The target is a DUF86 domain-containing protein from Hyphomicrobiales, possibly one domain of it: MTAMKARRVRDYIEHIVAAIGRIESYVEGIDRAAFIKSSLVQDAVIRNFEIIGEAANKIRTVAPEFAQQQAHLRLELAYAMRNALTHGYDSVNLLTVWNTIHNDLPTMKQQMAEILRALKYDE

The starting design was a 90-residue minibinder: PPPSAFSFNFFINLAILILAAAGGGDDGDDDDGFDKEAFKAALKVMAEQDPEFEKARAEILAIFEDDSLSPKEKRKKAMKILERYKKKIQ

Here is the predicted structure of the unmutated complex.
Amino acid sequence: MTAMKARRVRDYIEHIVAAIGRIESYVEGIDRAAFIKSSLVQDAVIRNFEIIGEAANKIRTVAPEFAQQQAHLRLELAYAMRNALTHGYDSVNLLTVWNTIHNDLPTMKQQMAEILRALKYDE
Amino acid sequence: PPPSAFSFNFFINLAILILAAAGGGDDGDDDDGFDKEAFKAALKVMAEQDPEFEKARAEILAIFEDDSLSPKEKRKKAMKILERYKKKIQ
């Protein structure tokens, strides 16, 4: 992967990490019931899931060899989640979002941070 | 193999979300907005992470090959299988 492609991938991964950080901040101190009742928090969270999915898709476009090498990340499925969320919300969608925030985003953030270190090291 | 960025729980929830979104698509009349390839990919990863899911995956794929079912019926049946499996693993 070229140095220019590596910089672009790093930038998109940083967007993902930042978006996860914002989601964590938005739900800090609230429980599931409060999340379900707050359209403001819901919209802010879902906007950042869209950022995550779009950044994941741009990595696949800009560096398809990297995306194939990192197939375990399933970047295409992060984009699929963004696409599903743009079709509107219901209680099933909100429960799915809540579960993803608490069960999956911490691991994703850690994985993205490890990739950032690997990309810097290879430069 | 390197650790996945996503858990099994993410993939089953994504599959459910994809099915639900298809029913509420832009025009809402048919299977428009159904991301079939992402749905199948999520099922495949779930079976790779949990071999016991392979039976459920096969049932779901058979539903989508059943020409006697409408797209709405297929999504409803697939949803029931995923919800049942999700309860089993909790």

The site was a mostly helical surface, with the target's L77, M81 and L85 offering hydrophobic packing beside its polar T96, N99, T100 and D104. The binder laid its first helix across this surface, while its second reached the target's R74. Nothing was measured: all structures and outcomes here came from computational prediction. Throughout, swapped positions belong to the binder, and the residues they touch belong to the target.

The first design swapped V to A at position 45, where valine packed against R74 from the second helix. According to the structural model, this increased binding, and it became the working design. Alanine only grazed R74, and the binder's L17 lost touch with L85, so the contacts did not explain the gain.

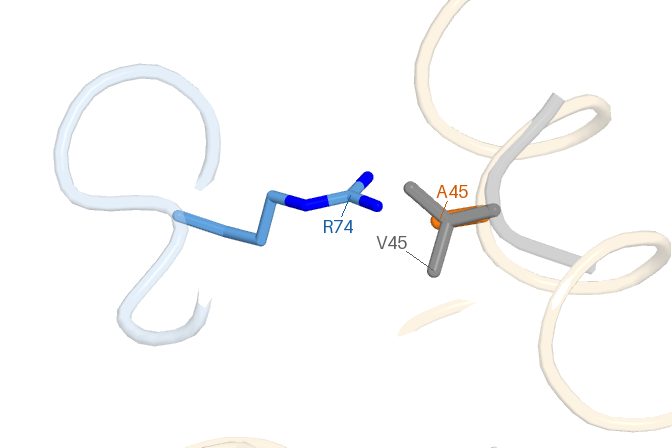
V to A at position 45 beside R74, with the old side chain gray, the new one orange and target residues blue. In every panel, a dashed line is a polar contact in that particular model; some don't hold up in repeat predictions, and the text doesn't count them.

Next came F to A at position 6 and F to Y at position 10, both in the first helix. F6 had rested on L73, R74, A78 and M108, and F10 on M81, T100 and D104. Predicted affinity rose, and both swaps were kept. A6 made only light contact, while Y10 added M108. The binder gave up hydrogen bonds to H72, but its N9 gained bonds to N99 and D104, and its N13 to N99. Shedding one ring may have let the helix settle toward these polar partners, though neither swap was tested alone.

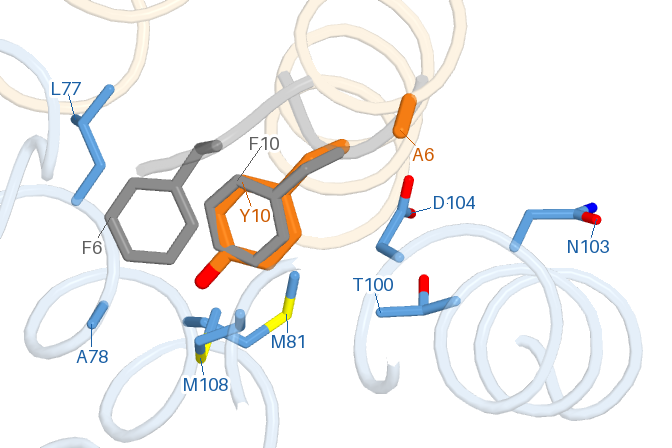
F to Y at position 10 and F to A at position 6, with M81, T100, D104 and M108.

Y to F at position 10 was then paired with A to E at position 20. The tyrosine packed on M81, T100, D104 and M108, while the alanine had no steady partner. As a binder, the result was expected to be far inferior to the working design. F10 still packed and E20 reached S91 and N93, but the binder's N9 and N13 lost their bonds to N99, a possible cause.

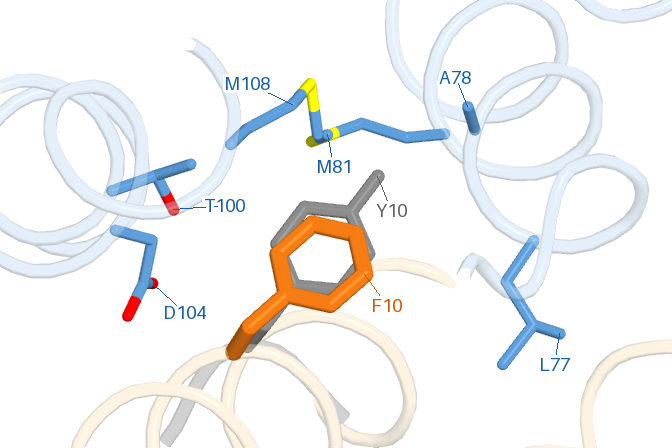
Y to F at position 10, near L77, M81, D104 and M108.

Another design combined Y to S at position 10, in that same pocket, with A to D at position 42, which brushed L77. The model indicated a sharp decrease in binding and found no reliable pose. Serine probably left the pocket underfilled, and aspartate may have put a charge against leucine.

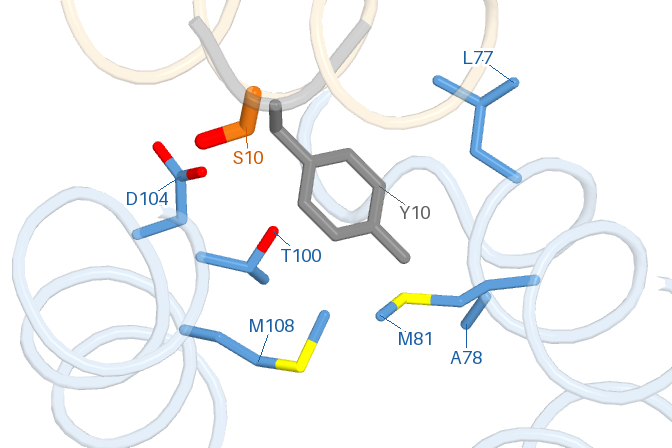
Y to S at position 10, near M81, T100, D104 and M108.

Y to L at position 10 came with L to F at position 17, where leucine lay against M81, L85, N93 and T96. Computed affinity fell steeply. The binder shifted, with L10 now touching R74 and D104, F17 reaching V97, and the binder's N9 losing both hydrogen bonds. A smaller side chain at one spot and a larger one at the other may have tipped the helix.

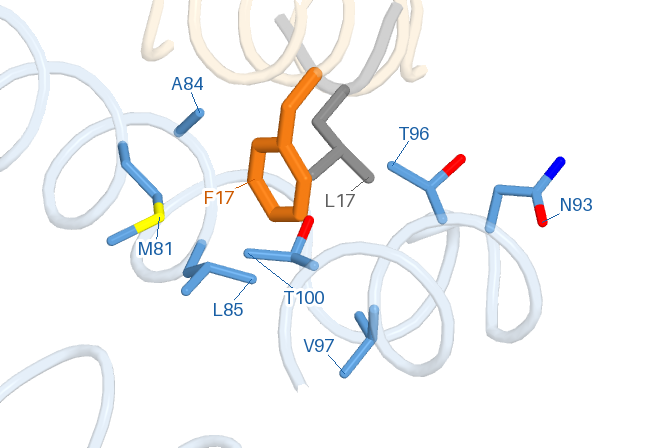
L to F at position 17, among M81, L85, T96 and V97.

The following design made Y to F at position 10, L to V at position 14 and A to Q at position 45. Besides the tyrosine's pocket, this involved L14's packing on L77, A80 and M81, and A45's light touch on R74. Its predicted binding was much poorer than the working design's. No dependable pose emerged to show which swap was responsible.

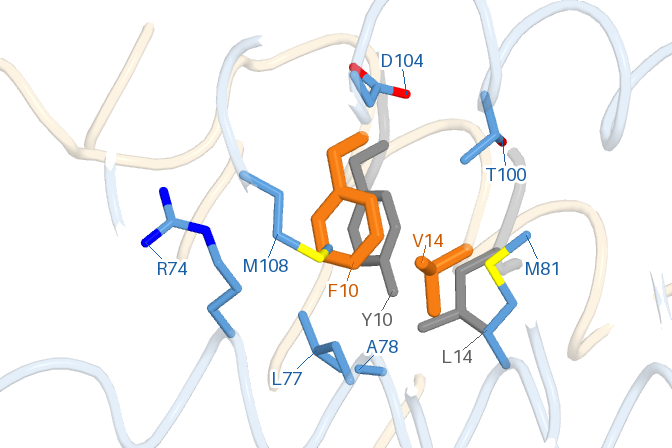
Y to F at position 10 and L to V at position 14, near L77, M81 and D104.

N to L at position 9 was tried with Y to R at position 10 and A to G at position 21. N9 bonded to N99 and D104, Y10 filled its pocket, and A21 sat against A84. By the model's account, binding dropped heavily, and the binder could not be placed with confidence. Leucine cannot make those side-chain bonds, arginine brings charge into a partly greasy pocket, and glycine loosens helices, so any could have contributed.

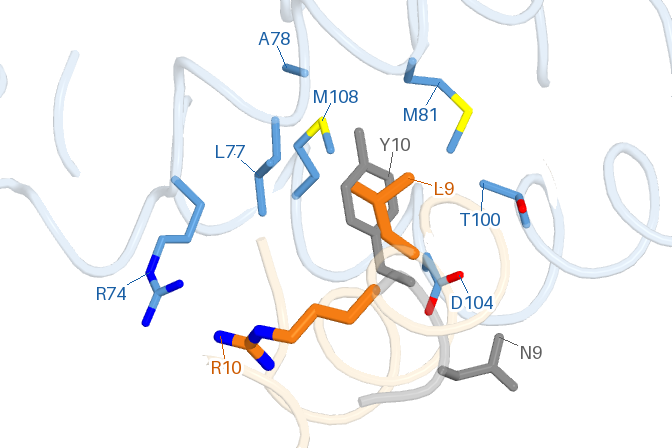
Y to R at position 10 and N to L at position 9, laid onto the earlier pose near M81 and D104.

Then came N to T at position 9, L to S at position 17 and A to L at position 21, altering the contacts with N99 and D104, the M81 and L85 patch, and A84, respectively. Predicted affinity fell a long way, with no trustworthy pose. Serine likely sacrificed hydrophobic packing, while leucine may have crowded A84.

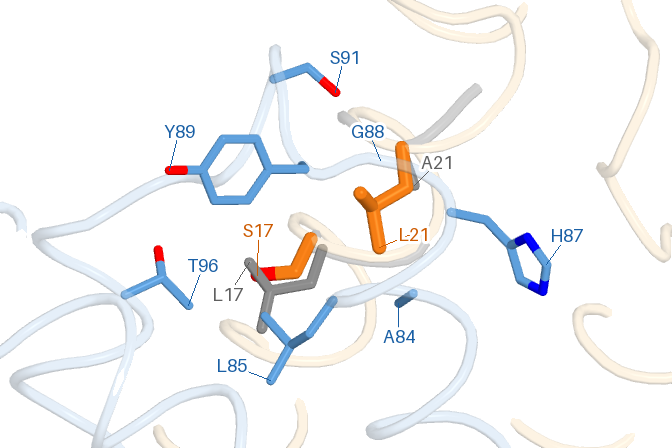
A to L at position 21 and L to S at position 17, laid onto the earlier pose near A84, L85 and T96.

N to D at position 9, facing N99 and D104, was combined with L to Y at position 17, facing M81 and L85. This was expected to make a far weaker binder, and its placement was uncertain. Aspartate could repel D104, and tyrosine might be too bulky for the leucine's spot.

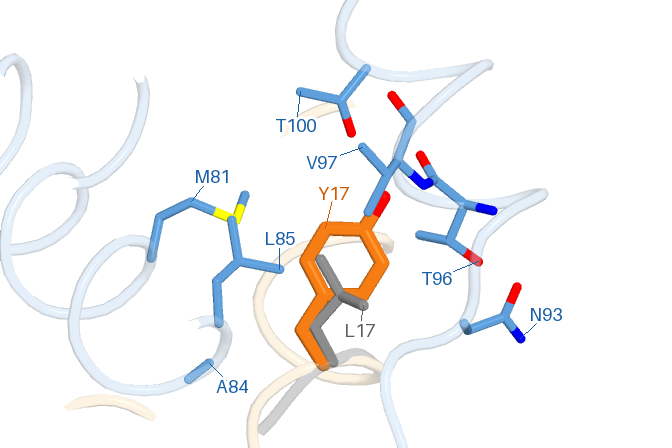
L to Y at position 17, laid onto the earlier pose near M81, L85 and T96.

A to P at position 21 changed only the residue resting on A84. According to the model, it greatly reduced binding and left no convincing pose. Proline lacks the backbone NH that a helix relies on, so it probably distorted this end of the first helix.

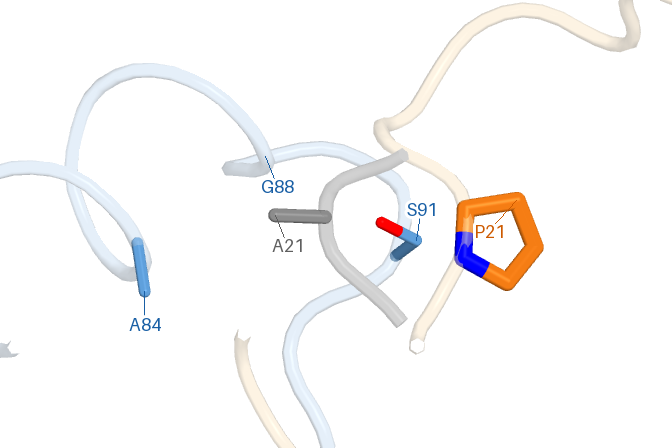
A to P at position 21, laid onto the earlier pose near A84, G88 and S91.

N to Q at position 9 went with L to Y at position 14, replacing the partner of N99 and D104 and the leucine on L77, A80 and M81. Computed affinity plunged, again without a reliable pose. Both replacements were longer and may have pushed the helix away.

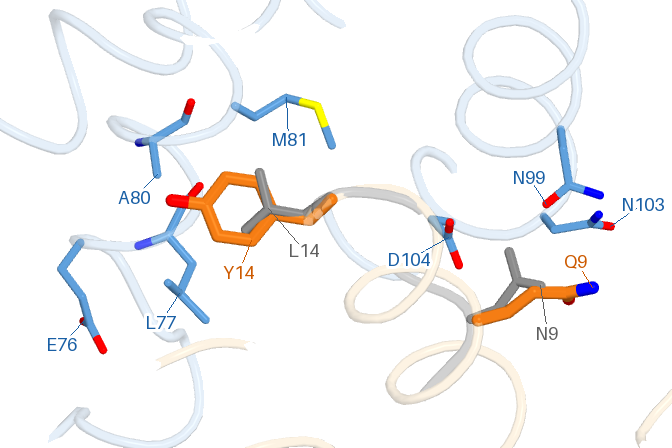
L to Y at position 14 and N to Q at position 9, laid onto the earlier pose near L77, M81, N99 and D104.

Y to F at position 10 was also tried alone, removing just the hydroxyl from the ring against M81, T100, D104 and M108. The variant was predicted to bind far less well than the working design. F10 lost M108, the binder's N9 lost both hydrogen bonds, and its N13 lost N99. In this setting, tyrosine apparently helped position the helix for those bonds.

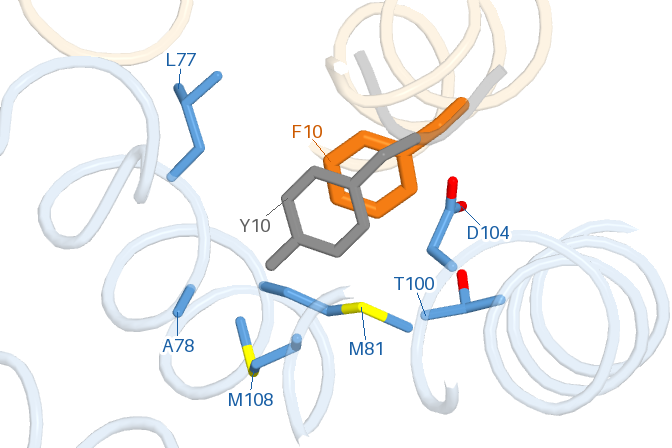
Y to F at position 10, with M81, T100, D104 and M108.

The next design made S to N at position 7, L to V at position 14 and A to E at position 20. Of the old residues, only L14 had steady contacts, with L77, A80 and M81. Modelled binding increased, and all three swaps joined the working design. N7 grazed T107 and Q111, V14 kept L77 and M81, and E20 bonded to N93 and S91. The binder's Y10 left M81 and bonded to the backbone of A78, while its N13 gained D104. The added polar contacts may have outweighed some lost packing, but no single swap could be credited.

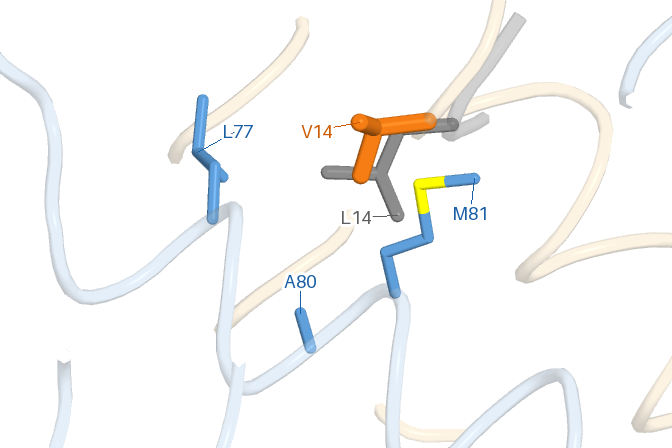
L to V at position 14, beside L77, A80 and M81.

Y to F at position 10, now with the tyrosine bonded to A78 and packed on D104 and M108, was paired with E to K at position 73, which had no steady contact from the binder's fourth helix. Predicted affinity rose, and both swaps were carried forward. F10 packed on L77, A78, M81, T100, D104 and M108, and the binder's N7 bonded to Q111. K73 stayed off the target, though an indirect effect was possible. Since phenylalanine had fared badly earlier, the preferred ring seemed to depend on the surrounding binder residues.

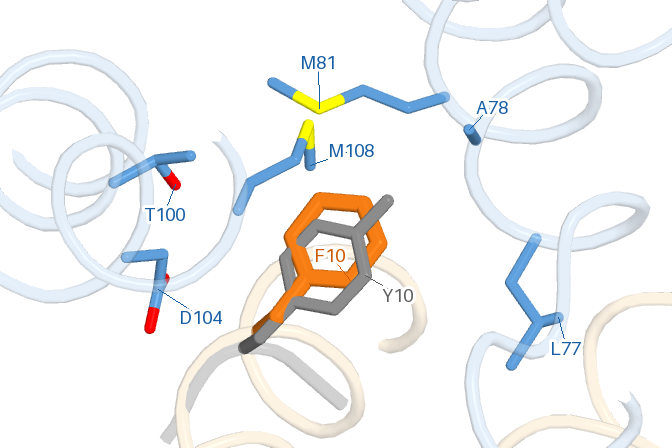
Y to F at position 10, surrounded by L77, A78, M81, T100, D104 and M108.

N to S at position 9 shortened the side chain bonded to N99 and D104. The prediction put it about on par with the working design, which stayed unchanged. Serine kept D104, while the binder's N13 lost N99 and T100 and its V14 picked up M81. Part of the polar network was apparently dispensable here.

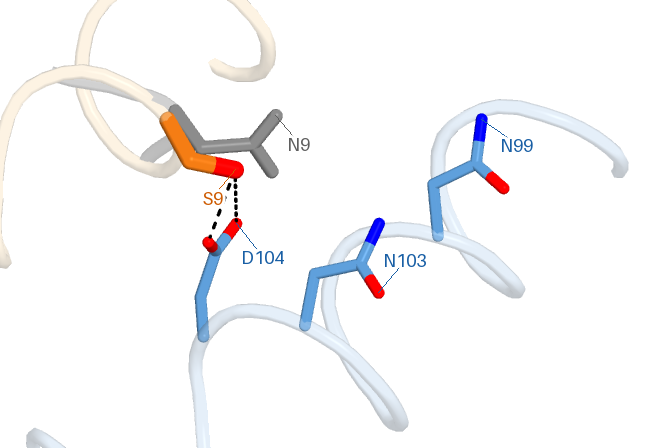
N to S at position 9, near N99, N103 and D104.

L to I at position 17 came with E to R at position 48. The leucine packed on M81, L85 and T96, and the glutamate formed a salt bridge with R74. The model indicated decreased binding. I17 kept those contacts and added V92, whereas R48 placed a positive charge beside R74, making the charge reversal the likelier cause.

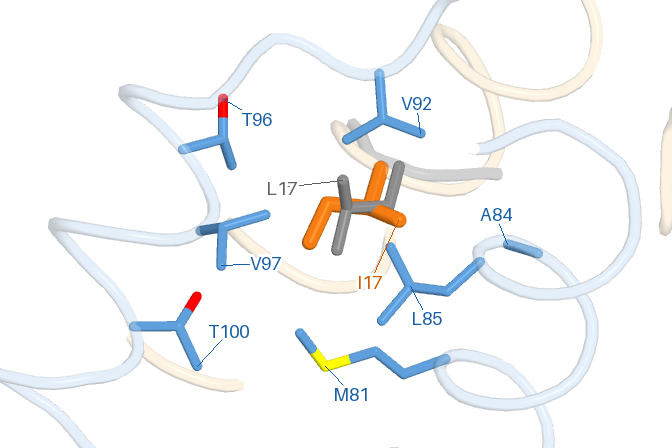
L to I at position 17, among M81, L85, V92 and T96.

N to S at position 9, opposite N99 and D104, returned alongside D to G at position 26, a loop residue with no steady contact. Computed affinity stayed roughly level, and neither swap was kept. The contacts matched those with serine alone, suggesting that the loop swap mattered little.

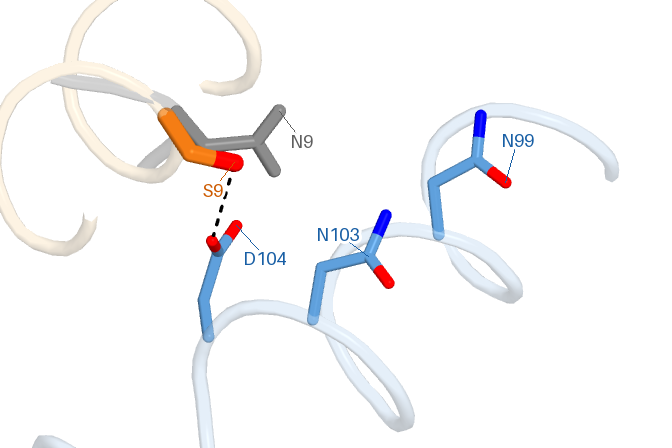
N to S at position 9, with N99, N103 and D104.

Q to E at position 49 changed a second-helix residue with no lasting partner. It was expected to bind about as well as the working design and was not adopted. The glutamate also stayed off the target, which probably explained the tie.

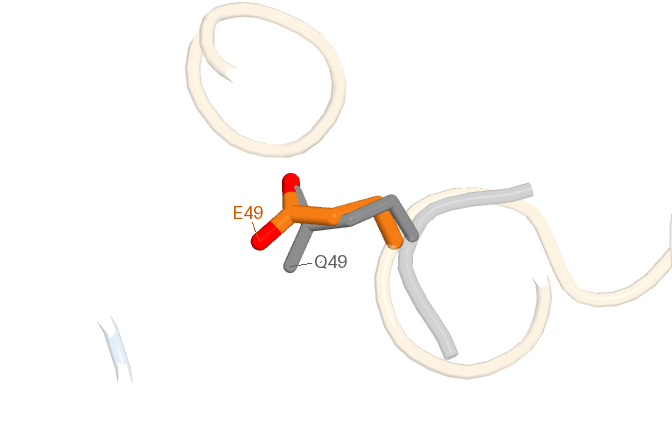
Q to E at position 49, with no target residue close enough to draw.

The best design overall was the one that gained F10 and K73 together. It had a confidently modelled interface and was predicted to bind far better than the start: PPPSAANFNFFINVAILILEAAGGGDDGDDDDGFDKEAFKAALKAMAEQDPEFEKARAEILAIFEDDSLSPKKKRKKAMKILERYKKKIQ

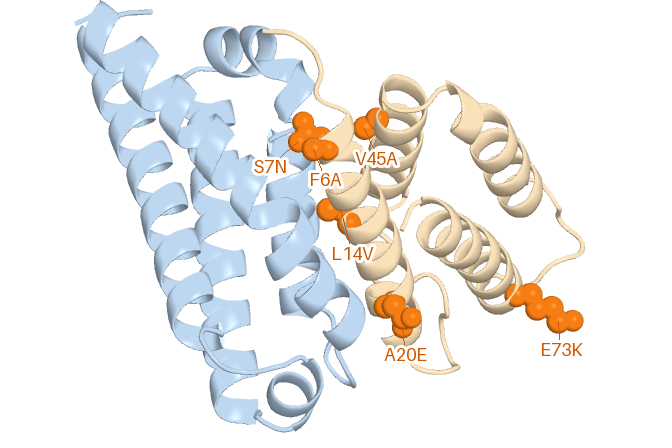
The final complex, with the target pale blue, the binder pale orange and side chains that differ from the start as orange spheres.

For this target, the predictions favor a helix with an aromatic ring at binder position 10, packed between the target's M81, D104 and M108. Whether F or Y suits best depends on the rest of the binder. The favored arrangement continues with F11 against R74 and L77, and aliphatic side chains at 14 and 17 against L77, M81 and L85. Along the polar edge, it uses N or S at 9 for D104, N13 for T100 and its neighbors, N7 for Q111 and E20 beside N93. Alanine fits at 6, 21 and 45, and an acid at 48 complements R74.

The predictions argue against proline at 21. Less firmly, because these swaps came in combinations, they also disfavor nonaromatic residues at 10, rings at 14 or 17, serine at 17, an acid at 9 and a positive charge facing the target's R74.